A minibinder against the flagellar chaperone FliS

The starting design was a 71-residue minibinder that set two helices and their connecting acidic loop against a largely helical surface of FliS, a flagellar secretion chaperone from Gammaproteobacteria.

Target sequence: MSYGVKAYKAVGVKDDLAVADPHRVIQLLMQGALENIAKAKGAIERKDFAVKSATISKAMAIVSALQNSLDMEAGGEISDNLWSLYDFMINHLILASRESSLDKLNDILGILLTIKSAWDQIPVADREKGYQLQAQKQQQLAVGT

Starting design: MTPAERRREAHRILALYIVLVYLSDDDDDDAEEARRFFESLLRWARAYGGLSDAELARHRASFEEALRRRR

Folding the sequences together gives this model.
Amino acid sequence: MSYGVKAYKAVGVKDDLAVADPHRVIQLLMQGALENIAKAKGAIERKDFAVKSATISKAMAIVSALQNSLDMEAGGEISDNLWSLYDFMINHLILASRESSLDKLNDILGILLTIKSAWDQIPVADREKGYQLQAQKQQQLAVGT
Amino acid sequence: MTPAERRREAHRILALYIVLVYLSDDDDDDAEEARRFFESLLRWARAYGGLSDAELARHRASFEEALRRRR
């Protein structure tokens, strides 16, 4: 399954012009990681170790991409905590793959769902504040007050 | 955010989506929807990050390569 546009499609995606933003890109990455971890659990249950390794590697690549994006945001304490949490998840995924551990995969799912839930709860107004600040500055320059 | 910071963020977000597309399964027949979403990200990157036509074209090329290679 695609963790990109298909997952997005279930929410009424015909309104594409209004919704493409950086917040949604991060949501799609988190969805993709969740999907690959779920596939890895099924693969372990079926003893399909090739699929297990492939899907865990994809989940690790996604979490690594999320972790690296935090370094570019010049973050404070929140970024440091998330960075460490992503680092834990990557190391835990390595162990889960080596041990074929459903329990460790469930641990990672719980952490990732918590992060995604917090990310999903950011209000739309906050998601757009970068655009709003730029529009306010341009409007102020045009009006003079 | 400064213009330089907005520019870096735009490049980062485009690259992240390209990674996601590259990692997606090739049996998904939604490449056209992914293109529409990516085109809206390019419009955002131009408006927010000030990326040039040449920079957007490079990202578009990387995106199409990611779609091709995900098979």

All structures, and all verdicts on whether binding rose, fell or held, were computed rather than measured.

On the binder's first helix, I13, L16, Y17 and L20 covered a hydrophobic patch formed by FliS P22, V25, L28, L29 and A65. Binder R12 paired with FliS E73 at one end of this patch, while binder L23 and the loop residue D25 engaged FliS K58 at the other. From the second helix, F37, L41 and W44 lay over the stretch from FliS A20 to L28.

Design 1. The swaps D25W, D29Y and R36N made the binder less likely to bind, by the model. D25 had formed salt bridges with FliS K39 and K58, whereas D29 and R36 had no lasting contact. Tryptophan has no charge to offer those lysines, which may explain the loss. The variant could not be placed reliably on the target, so its own contacts were unknown.

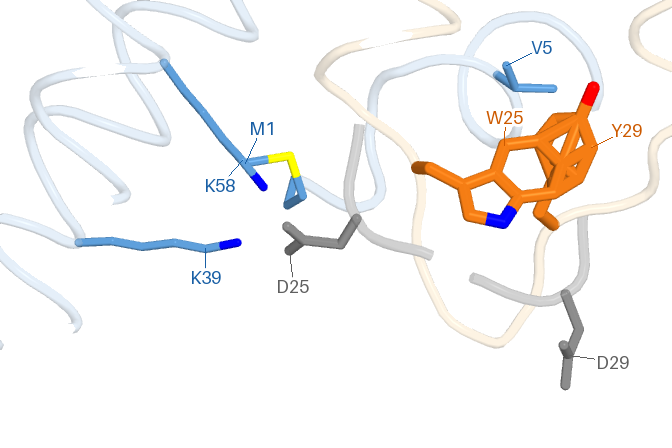
D25W and D29Y near FliS M1, V5, K39 and K58, with old side chains in gray, new ones in orange and target residues in blue. Each close-up shows one of several predicted models, with close polar atoms joined by dashes; the text follows the consensus of the predictions, so the two can differ.

Design 2. Combining L20I with L23F gave a predicted loss. L20 had rested against FliS L28 and L29, and L23 had lain on FliS A61 and I62 while its backbone hydrogen-bonded to FliS K58. Both swaps preserved hydrophobic character, so shape was the likelier problem: isoleucine branches closer to the backbone, and phenylalanine adds a rigid ring. No dependable pose was available to test this reading.

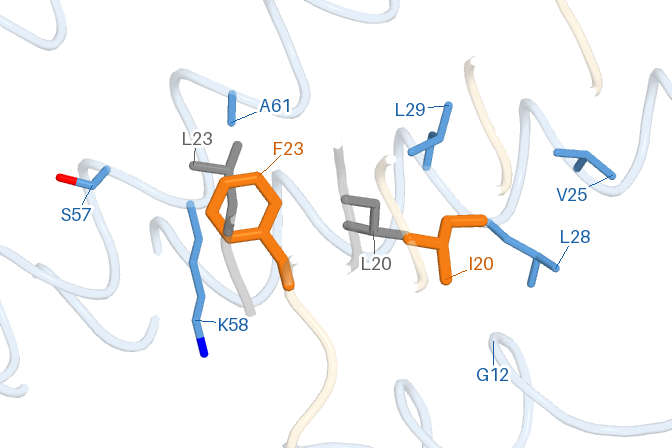
L20I and L23F with FliS V25, L28, L29, K58 and A61.

Design 3. R35E and F37D left predicted binding about where it was, and the start remained the working design. R35 had no regular partner, but F37 had sat among FliS A20, R24, V25 and L28. An aspartate in such a nonpolar setting would ordinarily be costly. The old contacts did not explain the tolerance, and the new pose was uncertain.

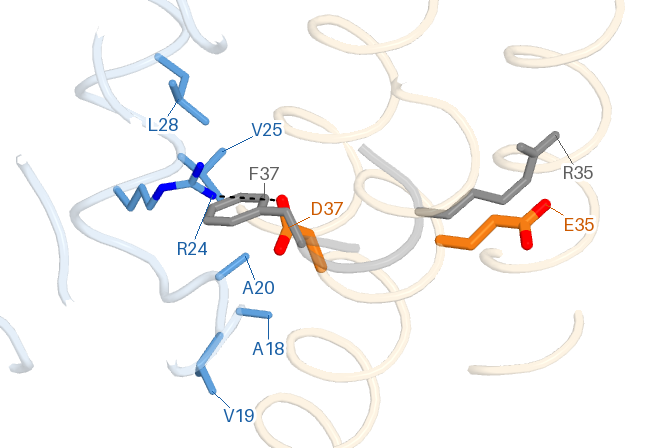
F37D and R35E, shown with FliS A20, R24, V25 and L28.

Design 4. R12N with Y17V was expected to reduce affinity. R12 had lain along FliS S69 and formed a salt bridge with FliS E73, and Y17 had covered FliS V25. Both replacements were shorter, and asparagine is uncharged, so either might have failed to hold its partner. The model gave no trustworthy placement.

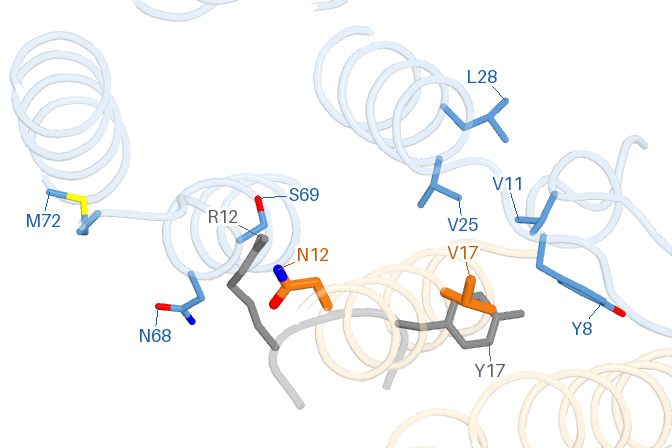
R12N and Y17V beside FliS Y8, V25, L28, S69 and M72.

Design 5. A predicted loss followed L16R, D30K and F37L. L16 had fitted against FliS L29 and A65, D30 had only grazed FliS V5, and F37 had covered the patch around FliS V25. Putting a charged arginine on a nonpolar surface was a plausible cause, although the swaps came together and the resulting pose was unresolved.

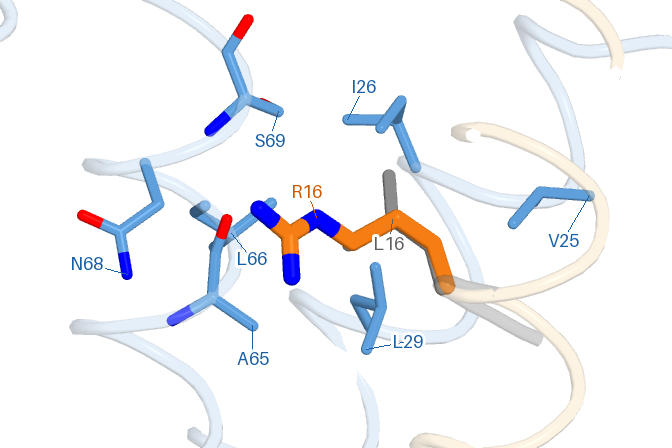
L16R, overlaid on the earlier design's pose, among FliS V25, I26, L29, A65 and S69.

Design 6. With R12L, W44Y and A47S, the model rated binding less likely. Leucine could not keep the salt bridge from R12 to FliS E73, and tyrosine offered a smaller ring where W44 had met FliS P22 and Y131. A47 had made no consistent contact. Either of the first two swaps could have been responsible, but the variant had no reliable pose to inspect.

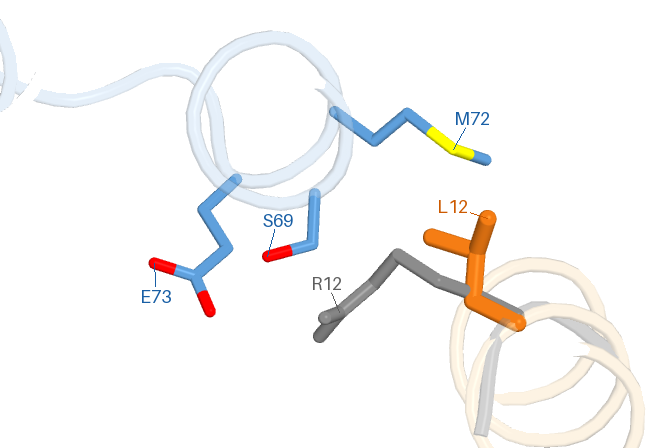
R12L, superimposed on the earlier design's pose, near FliS S69, M72 and E73.

Design 7. A4E, L20R and D27G together brought a predicted loss. Of the original residues, only L20 had steadily touched the target, at FliS L28 and L29. Those leucines offer nothing to compensate a charge, which made arginine the main suspect. This was an inference from the old contacts, since the new arrangement was uncertain.

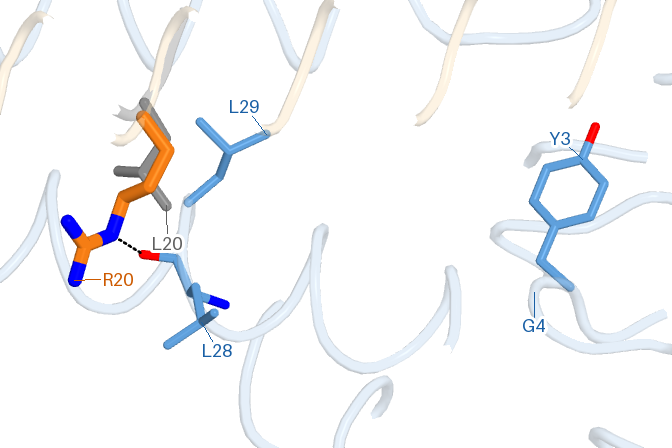
L20R with FliS Y3, G4, L28 and L29.

Design 8. The pair L20V and D25N was expected to reduce affinity. Valine shortened the side chain that had reached FliS L28 and L29. Asparagine kept roughly the shape of D25 but removed the charge that had attracted FliS K39 and K58. Even conservative swaps therefore seemed to matter, though their shares could not be separated and no clear pose emerged.

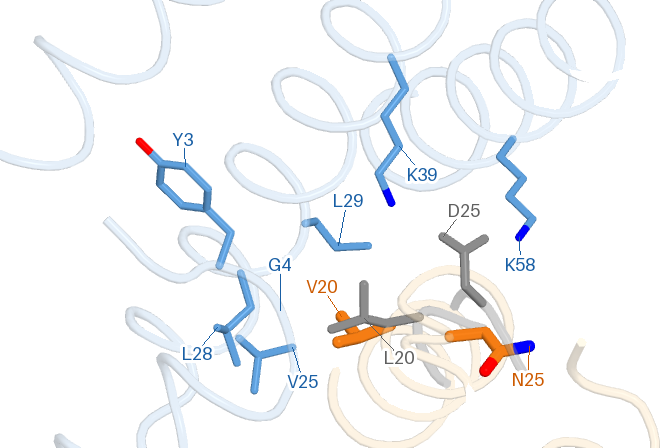
L20V and D25N alongside FliS L28, L29, K39 and K58.

Design 9. D29R, F37Y and L41K produced a design less likely to bind, by the model. L41 had contacted FliS A20 and V25 next to F37, while D29 had no stable partner. Lysine may have suited that hydrophobic spot poorly. With the pose in doubt, nothing could be said of the tyrosine's own effect.

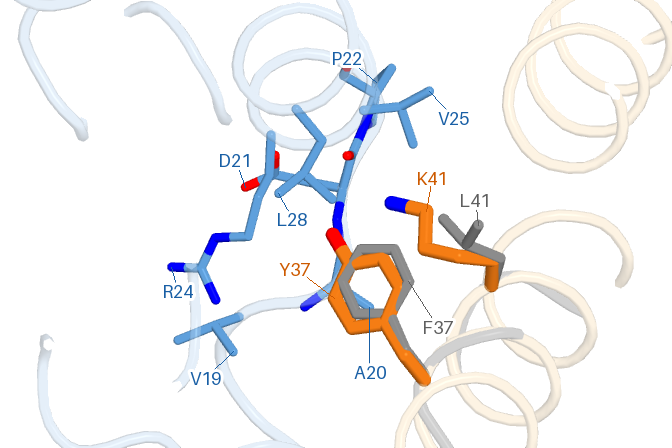
F37Y and L41K, laid over the earlier design's pose, near FliS A20, D21, R24 and V25.

Design 10. R12L and F37A amounted to a predicted loss, again without a dependable pose. The swaps removed the charge paired with FliS E73 and the ring beside FliS V25 and L28. Every design that replaced R12 had fared worse, whereas design 3 had lost the F37 ring with little effect. That pointed tentatively to the arginine.

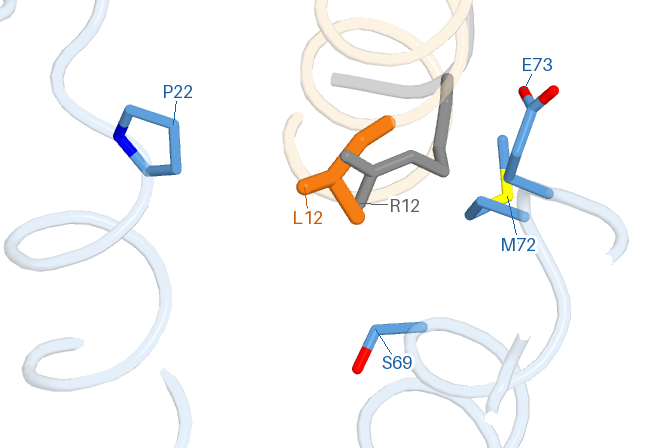
R12L with FliS P22, S69, M72 and E73.

Design 11. E5R, V19L and F37Y gave a large predicted gain, and all three were carried into a new working design. Neither E5 nor V19 had made steady contact. In a shifted pose, R5 formed salt bridges with FliS D71 and E73, and L19 brushed FliS A61 and A65. Y37 leaned on FliS V11 in place of the partners of F37. Reversing a negative charge near an acidic patch was an attractive explanation, but no swap was tested alone. The result also suggested that F37Y had not been the main trouble in design 9.

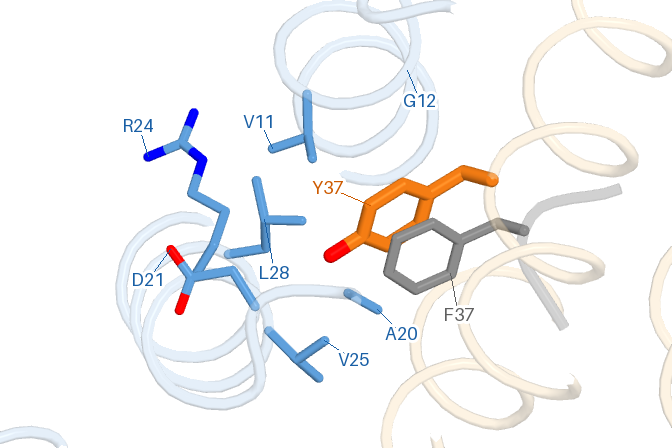
F37Y amid FliS V11, A20, D21, R24, V25 and L28.

Design 12. Adding A15E and S40G was expected to enhance affinity greatly, and this became the working design. Position 15 had no lasting contact before or after, and G40, like S40, only skimmed FliS A20. The differences lay elsewhere: the pose moved, binder E9 met FliS Y131, binder Y17 settled on FliS V25, and the backbone of binder E33 hydrogen-bonded to FliS Y8. Removing the serine side chain may have let the helix reseat, but the swapped residues' own contacts did not account for the gain.

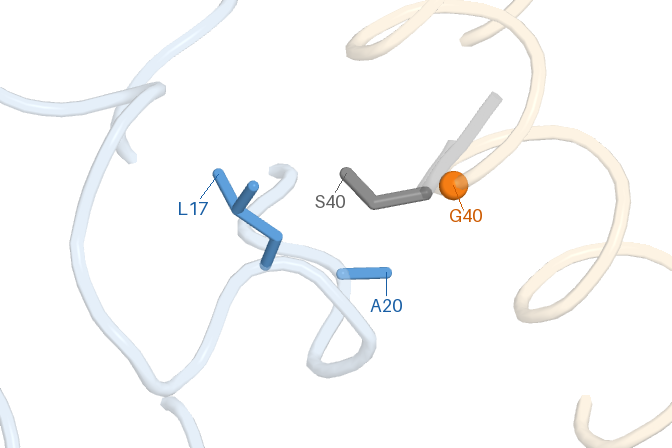
S40G next to FliS L17 and A20.

Design 13. R5Y and L23V led to a predicted loss against that working design. The salt bridge from R5 to FliS D71 gave way to a glancing tyrosine contact. V23 kept the backbone hydrogen bond to FliS K58 and lay against FliS K58 and I62. As the pose shifted, binder L19 gained FliS A61, but binder D30 and E33 let go of FliS V5, Y8 and K9. Both the missing charge and the looser hold on the target's N-terminal segment could have contributed.

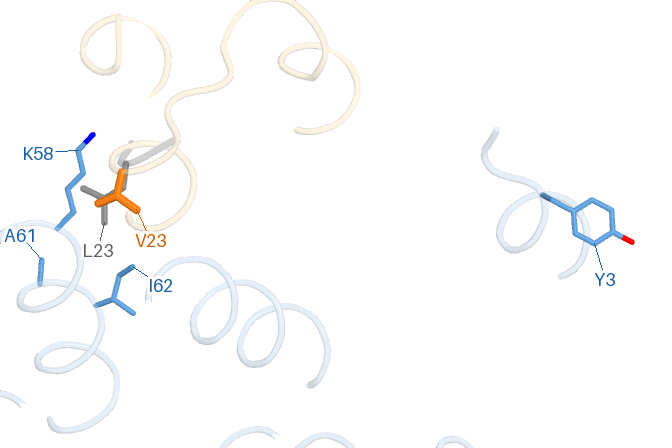
L23V with FliS Y3, K58, A61 and I62.

Design 14. I13E and R71P made binding far less likely, by the model. I13 had nestled among FliS P22, V25 and I26. E13 instead touched FliS A20 and P22 and hydrogen-bonded to FliS Y8 and the backbone of FliS D21, while the previously unengaged position 71 just reached FliS K58. Binder Y17 and L20 moved onto FliS Y8, and Y17 left FliS V25. The backbone hydrogen bonds from binder L23 and E33 also disappeared. The glutamate had probably pulled the binder off its hydrophobic seat, at a cost that new hydrogen bonds did not repay.

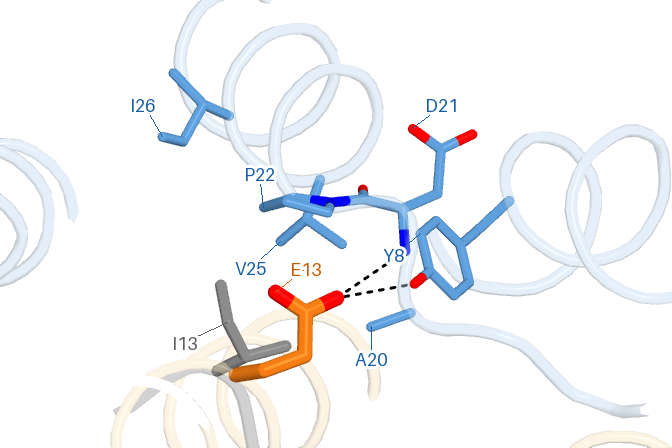
I13E among FliS Y8, A20, D21, P22, V25 and I26.

Design 15. I13F, R43W and A47M came with a large predicted loss. F13 touched the same FliS P22, V25 and I26 as the isoleucine had. W43 gave up a faint contact with FliS A18, position 47 stayed unengaged, and binder E33 lost its backbone hydrogen bond to FliS Y8. The ring may have been too bulky at position 13, but these modest contact changes did not fully explain so steep a drop.

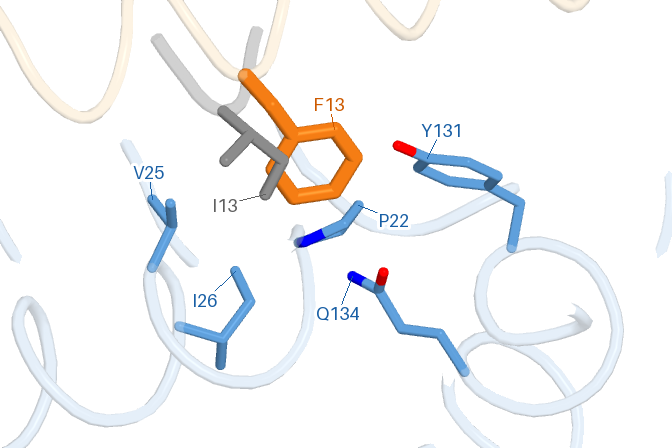
I13F beside FliS P22, V25, I26 and Y131.

Design 16. L20F and A34P left expected affinity essentially unchanged, and neither was kept. F20 retained FliS L28 and L29 but lost FliS Y3, and P34 dropped a marginal contact with FliS Y8. In the altered pose, binder Y17 gained FliS L28, binder E9 left FliS Y131, and the backbone hydrogen bonds of binder L23 and E33 were lost. Added hydrophobic contact may have offset those losses.

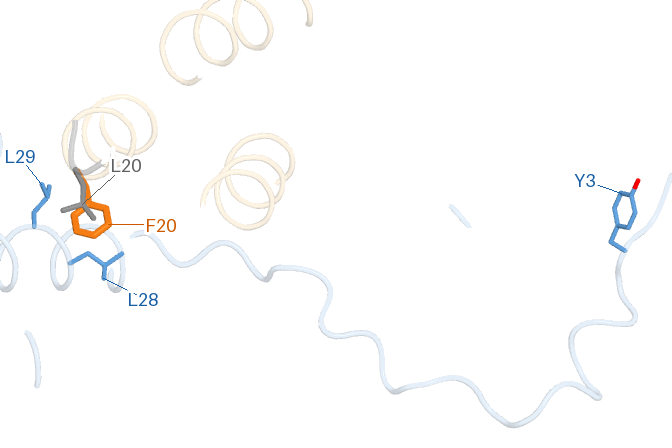
L20F against FliS Y3, L28 and L29.

The best overall was design 12, which carried E5R, A15E, V19L, F37Y and S40G. By the model it was far more likely to bind than the start, and its interface was predicted with confidence. In that complex, binder R5 paired with FliS D71 and binder R8 with FliS E73, while binder R12 rested on FliS S69. Binder Y37 lay against FliS Y8 and hydrogen-bonded to the backbone of FliS D21.

Final design: MTPARRRREAHRILELYILLVYLSDDDDDDAEEARRYFEGLLRWARAYGGLSDAELARHRASFEEALRRRR

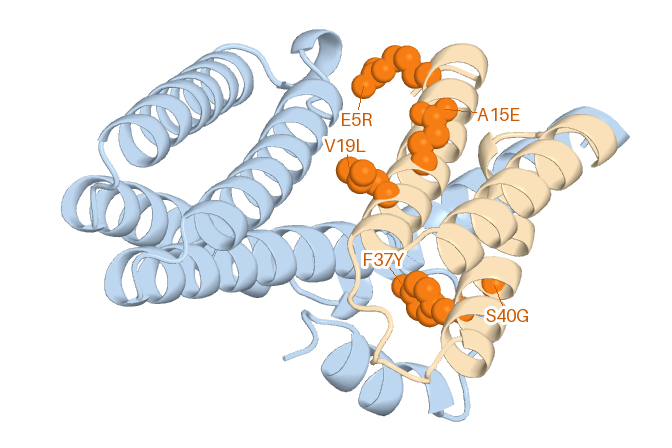
The whole final complex, with FliS in pale blue, the binder in pale orange and the side chains that differ from the start as orange spheres.

The predictions favored a hydrophobic center with complementary charges at either end. Binder I13, L16, Y17, L20 and L23, backed by L41 and W44, covered the surface formed by FliS A20, P22, V25, I26, L28, L29, I62 and A65. Position 13 did best as isoleucine, and position 20 as leucine, with phenylalanine apparently tolerated. The favored design presented arginines at 5, 8 and 12 toward FliS S69, D71 and E73, and an aspartate at 25 toward FliS K39. Its Y37, D30 and E33 held the target's N-terminal segment, and it had glycine at 40, facing FliS A20.

The predictions disfavored designs that put a charge at binder position 13, 16, 20 or 41, an aromatic ring at 13 or 23, or a beta-branched residue at 20 or 23. They also went against those that removed the charge of binder R5, R12 or D25. Since every design combined swaps, these preferences were inferences, best supported where several designs and their contacts agreed.